Engineer: The target is a PqqD family protein from Chlorobiaceae, possibly just one domain of it, and the binder is a 71-residue minibinder.

Target: MSYQRSPDALHAEVNGSLILMNVESLAYFEFNDVAKRIWDLLSDGVLSEERIIAILVGEYDVEPERCQTAVATFLKQALEKGFLVKA

Starting design: MSPEEQARLLIDVLISFIREARRRGGISAELVREYQQRLVDLVESGAVSAEIDAPMADMFSQLLEHAKRAQ

Modelled complex:
Amino acid sequence: MSYQRSPDALHAEVNGSLILMNVESLAYFEFNDVAKRIWDLLSDGVLSEERIIAILVGEYDVEPERCQTAVATFLKQALEKGFLVKA
Amino acid sequence: MSPEEQARLLIDVLISFIREARRRGGISAELVREYQQRLVDLVESGAVSAEIDAPMADMFSQLLEHAKRAQ
Repeated sequence: MSYQRSPDALHAEVNGSLILMNVESLAYFEFNDVAKRIWDLLSDGVLSEERIIAILVGEYDVEPERCQTAVATFLKQALEKGFLVKA
Repeated sequence: MSPEEQARLLIDVLISFIREARRRGGISAELVREYQQRLVDLVESGAVSAEIDAPMADMFSQLLEHAKRAQ
């Protein structure tokens, strides 16, 4: 499964947190540092969930299972709120 | 102002802006100036921190770009 930023998503960093908002639905959420990195990775275009996990495991020296859970949680929420779209 | 309060204010202002833009039929330079002045007034009164200026400007820029794509 691959993802890209929604064209309807706005983003901003406020005091270290990432805020995403969908301009059509006005749905919004505030995200932590892991989500900020995933959002940044998607600035270049489409990535698969597996590729995102591989990058983060390499960068954060984190257990793969914890990384998989964090990535899956972010992607599910971001799809539901219209911040990402399936590519 | 706490980080949570700053985020909530940013979100409230953006929602208000988007709703008003829809009521007026789109984003105009006049509407942007109105909301920019509103933010200046809030910062000058001490109601919000000046730290909100940069993220707010960023979000307005993205909104204007989005509106151009919808044209």

How does the binder sit?

Analyst: Every structure and outcome here is a computed prediction, not a measurement. The binder's first and third helices lie across the target's strands and neighbouring loops. In helix 1, Ile11, Leu14, Ile15 and Ile18 cover target Ile19, Met21, Leu26 and Tyr28, with Gln6 and Arg22 adding hydrogen bonds. In helix 3, Met59, Gln62 and Leu63 gather around target Leu10.

Engineer: Arg22→Tyr, Pro55→Tyr and Leu63→Ile: keep or toss?

Analyst: Toss; predicted binding is far worse, and no reliable pose emerges. Arg22 had hydrogen-bonded to the backbone of target Val23 and Glu24, Pro55 rested on target Val14, and Leu63 on target Leu10 and Val23. Tyrosine may be a poor substitute for arginine's flexible reach, but the three effects can't be separated.

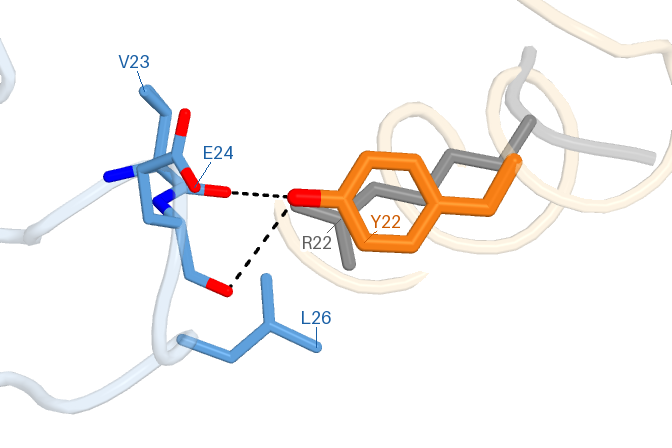
Arg22→Tyr beside target Val23, Glu24 and Leu26, with the old side chain gray, the new one orange and target residues blue. Here and below, any dashes link polar atoms that lie close in one sampled model; the text counts only contacts that most of the models share.

Engineer: Is Gln6→Phe with Ile11→Val and Leu14→Asn an improvement or a regression?

Analyst: A predicted regression. Phe6 trades a hydrogen bond to target Asn15 for contact with target Val14. Val11 keeps target Tyr28 but no longer reaches target Ile19, and Asn14 puts a polar group against target Met21. Binder Ile15 also leaves that tyrosine. Thinner hydrophobic cover is a plausible cause.

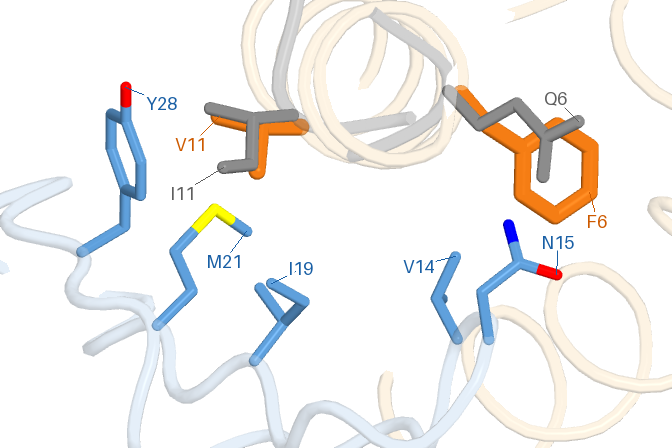
Ile11→Val and Gln6→Phe with target Val14, Asn15, Ile19, Met21 and Tyr28.

Engineer: Does Leu63→Val make a better or a worse binder?

Analyst: Neither; it is predicted to stay comparable, so the starting design remains the incumbent. The shorter side chain gives up target Val23 but holds target Leu10, suggesting the Val23 contact is dispensable here.

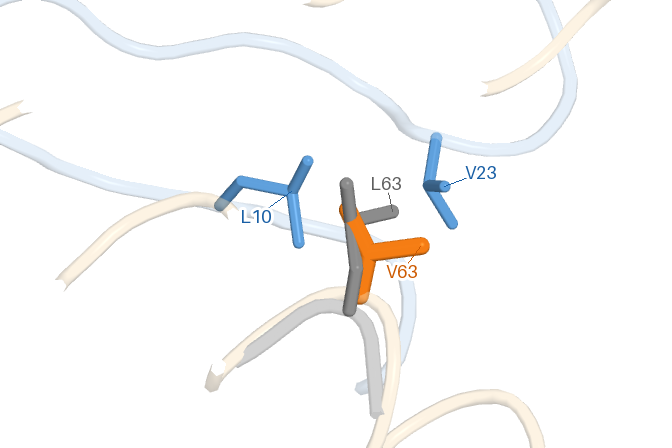
Leu63→Val beside target Leu10 and Val23.

Engineer: Does Ile15→Arg improve binding?

Analyst: Yes, in the prediction, and this candidate becomes the incumbent. Arginine's long stem lies against target Tyr28, as isoleucine did, but the pose shifts. Binder Phe17 and Ile18 pick up target Met21 as Leu14 releases it, Ile11 moves from target Tyr28 to Glu30, and Pro3 leaves target Asn15. The gain may come from this reseating.

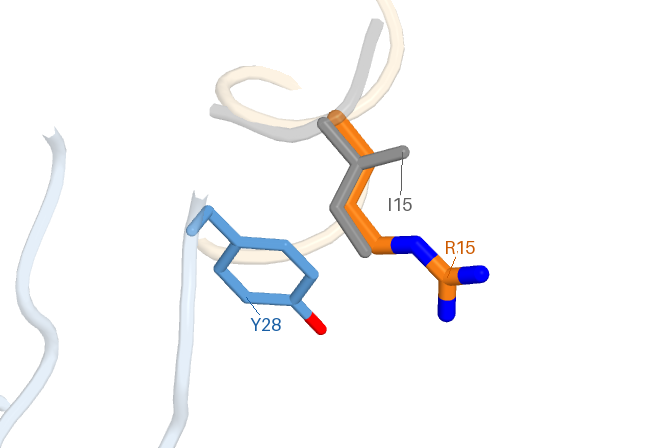
Ile15→Arg at target Tyr28, with the old binder laid onto the new pose.

Engineer: Keep or toss Arg15→Lys, Arg22→Ala and Leu63→Lys?

Analyst: Toss; modelled binding falls sharply, with no dependable pose. In the incumbent, Arg15 lies on target Tyr28, Arg22 touches target Leu26 and hydrogen-bonds to its backbone, and Leu63 meets target Leu10 and Met21. Alanine can't make that bond, and Lys63 would bring charge to a greasy patch; either might hurt.

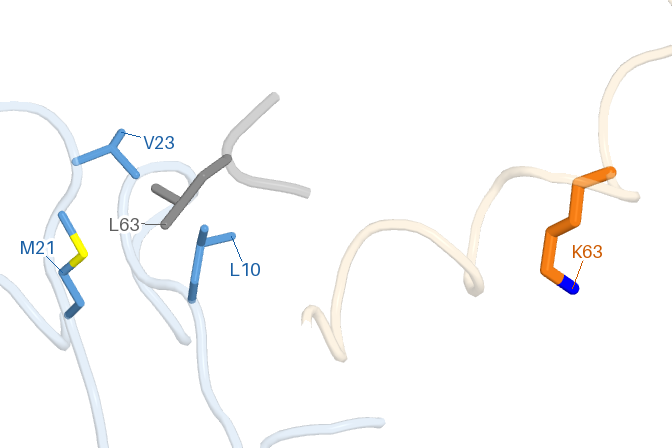
Leu63→Lys near target Leu10, Met21 and Val23, with the candidate laid onto the earlier design's pose.

Engineer: Are Arg15→Met, Pro55→Leu and Met59→His together a step forward or back?

Analyst: A large predicted step back, leaving the placement uncertain. Arg15 had contacted target Tyr28, and Pro55 target Glu13. Met59 had stretched along target Leu10, His11 and Ala12, which a stiffer, more polar histidine may follow poorly, though its share of the loss is unknown.

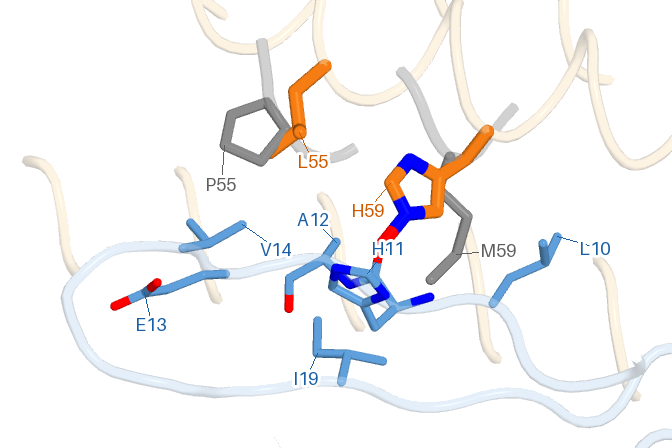
Met59→His and Pro55→Leu with target Leu10, His11, Ala12, Glu13, Val14 and Ile19.

Engineer: Better or worse with Ala7→Lys?

Analyst: Far worse, as modelled. Alanine only grazed target Val14 and Asn15. Lysine contacts target Val14, Ile19 and Glu30, forming a salt bridge with the last, but the binder takes a different pose. Those contacts look attractive and don't explain the loss.

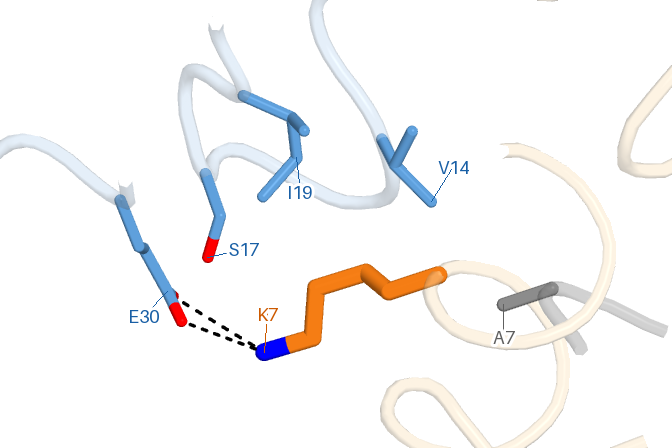
Ala7→Lys with target Val14, Ser17, Ile19 and Glu30, the old binder laid onto the new pose.

Engineer: Does Ile18→Val help?

Analyst: Yes, predicted binding improves, and the new incumbent carries Arg15 and Val18. Valine touches the same target residues: Met21, Leu26 and Tyr28. Binder Pro55 gains target Ala12, while Ile11 loses target Glu30. Perhaps one carbon fewer lets the helices settle more comfortably.

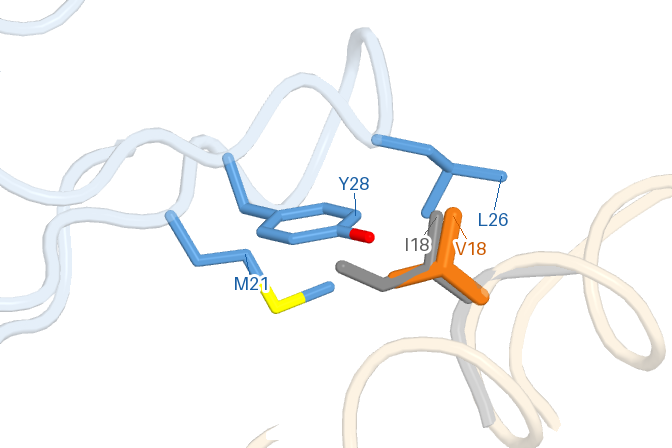
Ile18→Val among target Met21, Leu26 and Tyr28.

Engineer: Pro55→Gly: keep or toss?

Analyst: Either; predicted binding is about level, so proline stays. Glycine merely brushes target Ala12 and Glu13, where proline sat snugly, and binder Val18 loses target Met21. Possibly in compensation, binder Leu10 and Met56 reach target Val14, and Pro3's backbone hydrogen-bonds to target Asn15.

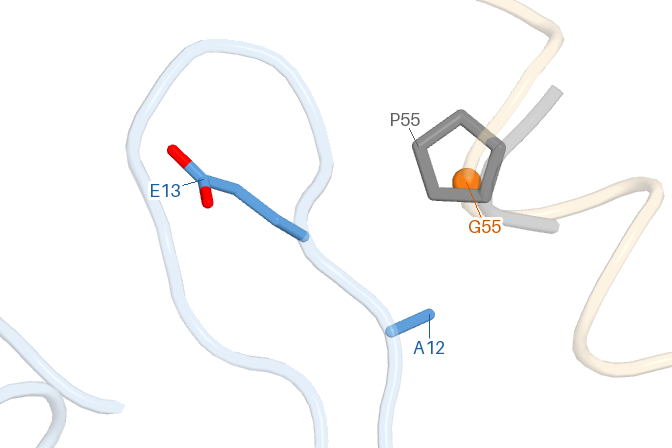
Pro55→Gly beside target Ala12 and Glu13.

Engineer: Improvement or regression for Pro3→Glu, Val18→Ile and Leu63→Ala?

Analyst: A large predicted regression, without a trustworthy pose. Pro3 had only skimmed target Asn15. Isoleucine at 18 undoes an earlier gain beside target Met21, Leu26 and Tyr28, and Ala63 removes most of the side chain covering target Leu10 and Met21. That could leave a cavity, but it isn't isolated.

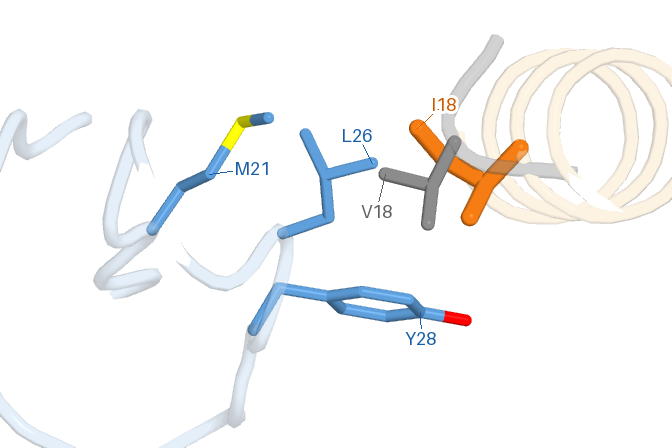
Val18→Ile near target Met21, Leu26 and Tyr28, with the candidate laid onto the earlier design's pose.

Engineer: Do Phe17→Ile, Met56→Ser and Leu63→Val give a better or a worse binder?

Analyst: A much worse one in the prediction, with no settled pose. Phe17 and Leu63 both touched target Met21, so shrinking both may uncover it. Met56 had only light contact with target Ala12 and Val14. Val63 was tolerated alone, but before the pose shifted.

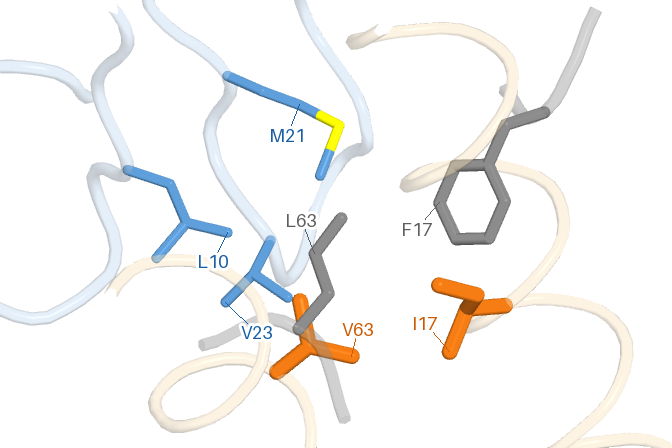
Leu63→Val and Phe17→Ile with target Leu10, Met21 and Val23.

Engineer: Does Phe17→Asn on its own improve binding?

Analyst: No, predicted binding is far worse, and the pose becomes unreliable. A small polar amide replaces the ring that lay on target Met21. Aromatic rings pair well with methionine, so this suggests the ring matters, for that contact or for the binder's own fold.

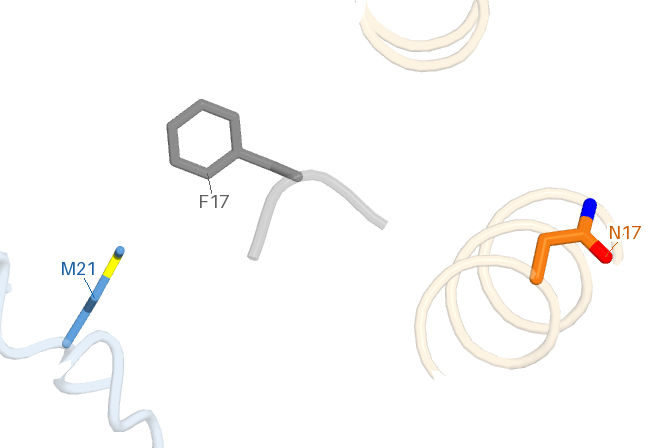
Phe17→Asn near target Met21, with the candidate laid onto the earlier design's pose.

Engineer: Keep or toss His66→Arg?

Analyst: Either; modelled binding hardly moves, and histidine stays. Arginine retains the contact with target Val23, adds target Leu10 and hydrogen-bonds to the backbone of target Pro7, while binder Val18 loses target Met21. The added contacts bring no net gain.

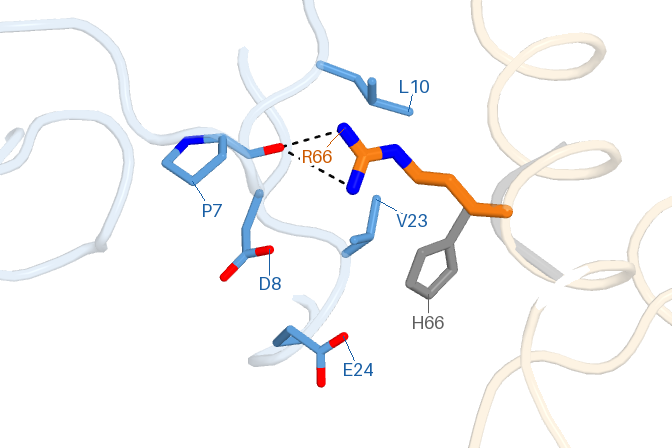
His66→Arg with target Pro7, Asp8, Leu10, Val23 and Glu24.

Engineer: Is Arg15→His an advance or a setback?

Analyst: Neither; it is predicted to be on par, and arginine stays. In the incumbent, Arg15 both leans on target Tyr28 and hydrogen-bonds to it. Histidine keeps only the bond, which hints that a polar partner for the tyrosine is enough.

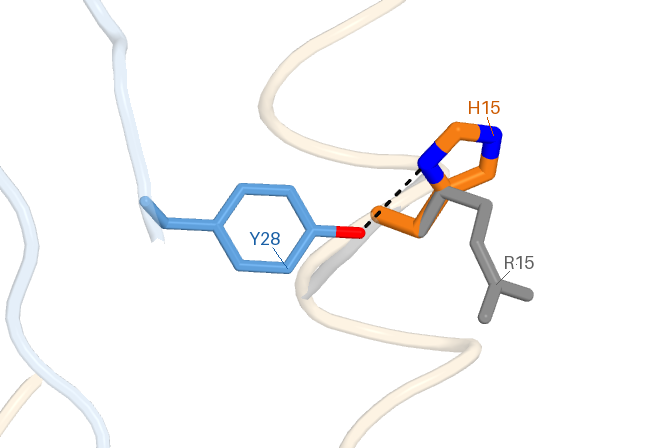
Arg15→His beside target Tyr28.

Engineer: Better or worse with Glu4→Tyr, Leu10→Tyr and His66→Ser?

Analyst: Far worse, by prediction. Tyr4 meets target Glu30, whereas Glu4 grazed target Asn15. Binder Tyr10 loses leucine's faint touch on target Val14 and finds no stable partner, and Ser66 hardly reaches target Val23. The pose shifts: Met59 gains target Ile19, but Val18 leaves target Met21 and Tyr28, and binder Ala21 leaves target Leu26. That loosening of helix 1 may be the cost.

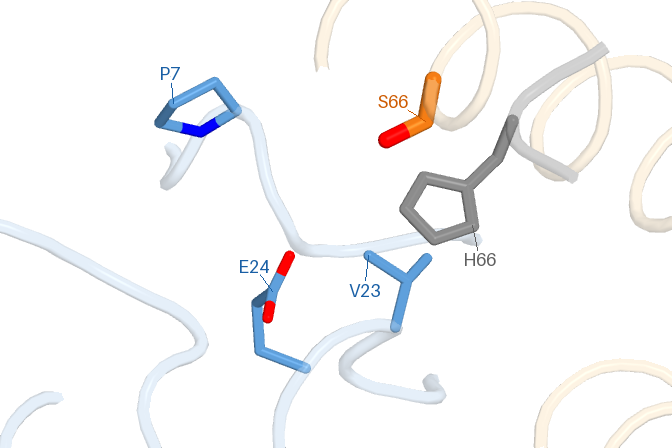
His66→Ser near target Pro7, Val23 and Glu24.

Engineer: Do Arg22→Gly, Met56→Trp and Met59→Gln improve binding?

Analyst: No, they are predicted to weaken it greatly, and no convincing pose remains. Glycine forfeits Arg22's hold on target Leu26 and can destabilize a helix. Tryptophan adds bulk where Met56 just brushed target Ala12 and Val14, and glutamine puts polarity along target Leu10, His11 and Ala12. Any of these could contribute.

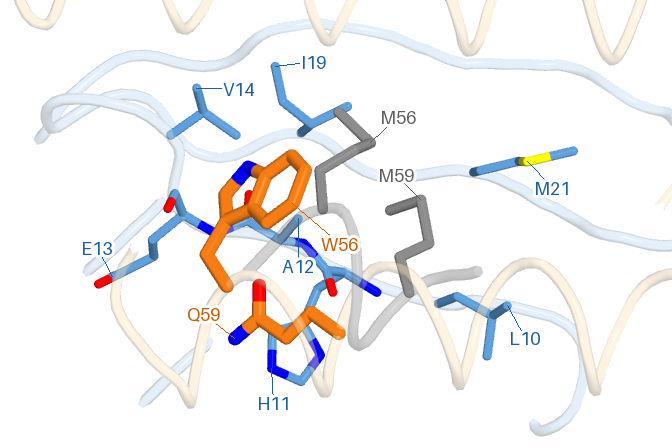
Met59→Gln and Met56→Trp near target Leu10 through Val14, Ile19 and Met21, with the candidate laid onto the earlier design's pose.

Engineer: Phe17→Trp: keep or toss?

Analyst: Toss; computed binding is far worse. Tryptophan loses target Met21 and makes no lasting target contact. The pose shifts, with binder Pro3, Gln6 and Ala7 gaining contacts around target Val14 and Asn15, while Leu14 and Val18 leave target Tyr28 and Val18 also leaves target Met21. Since asparagine fares badly too, this position seems to need phenylalanine's particular size and shape.

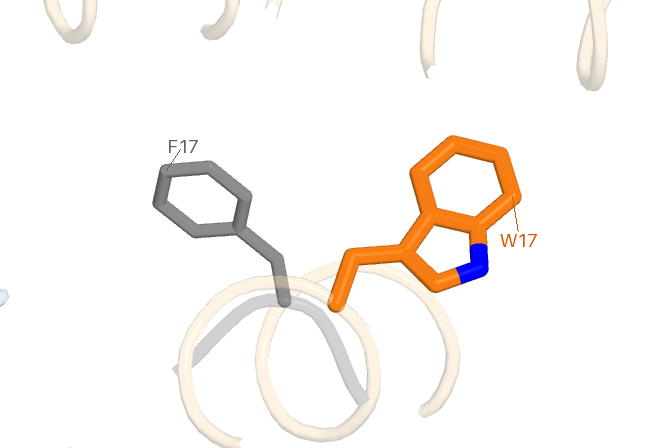
Phe17→Trp, with the old binder laid onto the new pose and no target residue close enough to draw.

Engineer: Is Ala7→Lys with Pro55→Gly and Gln62→Glu an improvement or a regression?

Analyst: A predicted improvement, and all three are carried forward. Lys7 lies against target Val14 and Asn15, hydrogen-bonds to target Ser17 and forms a salt bridge with target Glu30. Gly55 only skims target Ala12 and Glu13, and Glu62 keeps glutamine's contact with target Leu10. Binder Pro3 gains a backbone hydrogen bond to target Asn15 and Ile11 regains target Glu30, although Glu4 comes close to that like charge and Val18 loses target Met21.

Lys7 alone was far worse on an earlier incumbent, Gly55 alone was neutral, and Glu62 never appears alone. The credit belongs to the combination in this background.

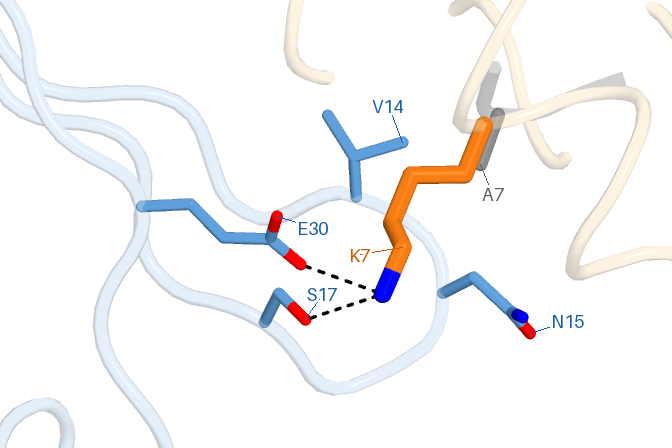
Ala7→Lys with target Val14, Asn15, Ser17 and Glu30.

Engineer: Which design is best overall?

Analyst: That candidate, with Ala7→Lys, Ile15→Arg, Ile18→Val, Pro55→Gly and Gln62→Glu. It is predicted to bind far better than the start, through a confidently modelled interface.

Final design: MSPEEQKRLLIDVLRSFVREARRRGGISAELVREYQQRLVDLVESGAVSAEIDAGMADMFSELLEHAKRAQ

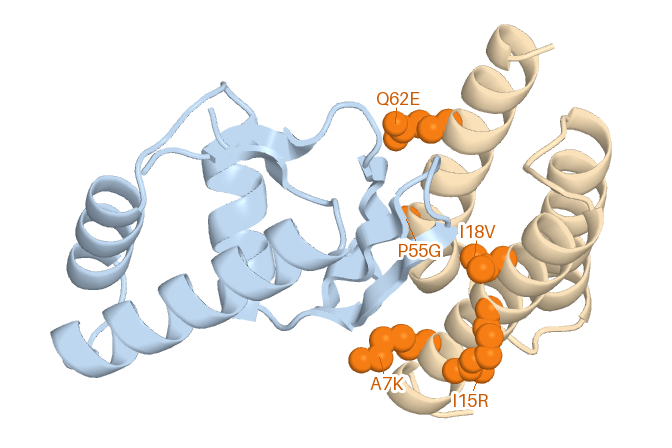
The whole final complex, target pale blue and binder pale orange, with side chains that differ from the start as orange spheres.

Engineer: So what does this target want from a binder?

Analyst: The predictions favor well-fitted hydrophobic cover with polar partners at its edges. On helix 1, that means Phe17 against target Met21, a compact Val18 against target Leu26 and Tyr28, and aliphatic side chains at 11 and 14. Target Tyr28 suits a hydrogen-bonding arginine or histidine at binder position 15. Binder Lys7 and Arg8 pair with target Glu30, though the lysine's value appears to depend on context, and Arg22 holds the backbone of target Ser25.

On helix 3, they favor retaining Met59 along target Leu10, His11 and Ala12, and Leu63 against target Leu10 and Met21. Binder position 55 tolerates proline or glycine, and 66 histidine or arginine.

They disfavor asparagine or tryptophan at 17. Removing Arg22 or Met59, or putting alanine or lysine at 63, also looks risky, though that evidence comes only from combined replacements. An extra contact, even a salt bridge, is no assurance of better predicted binding if the binder moves to a different pose.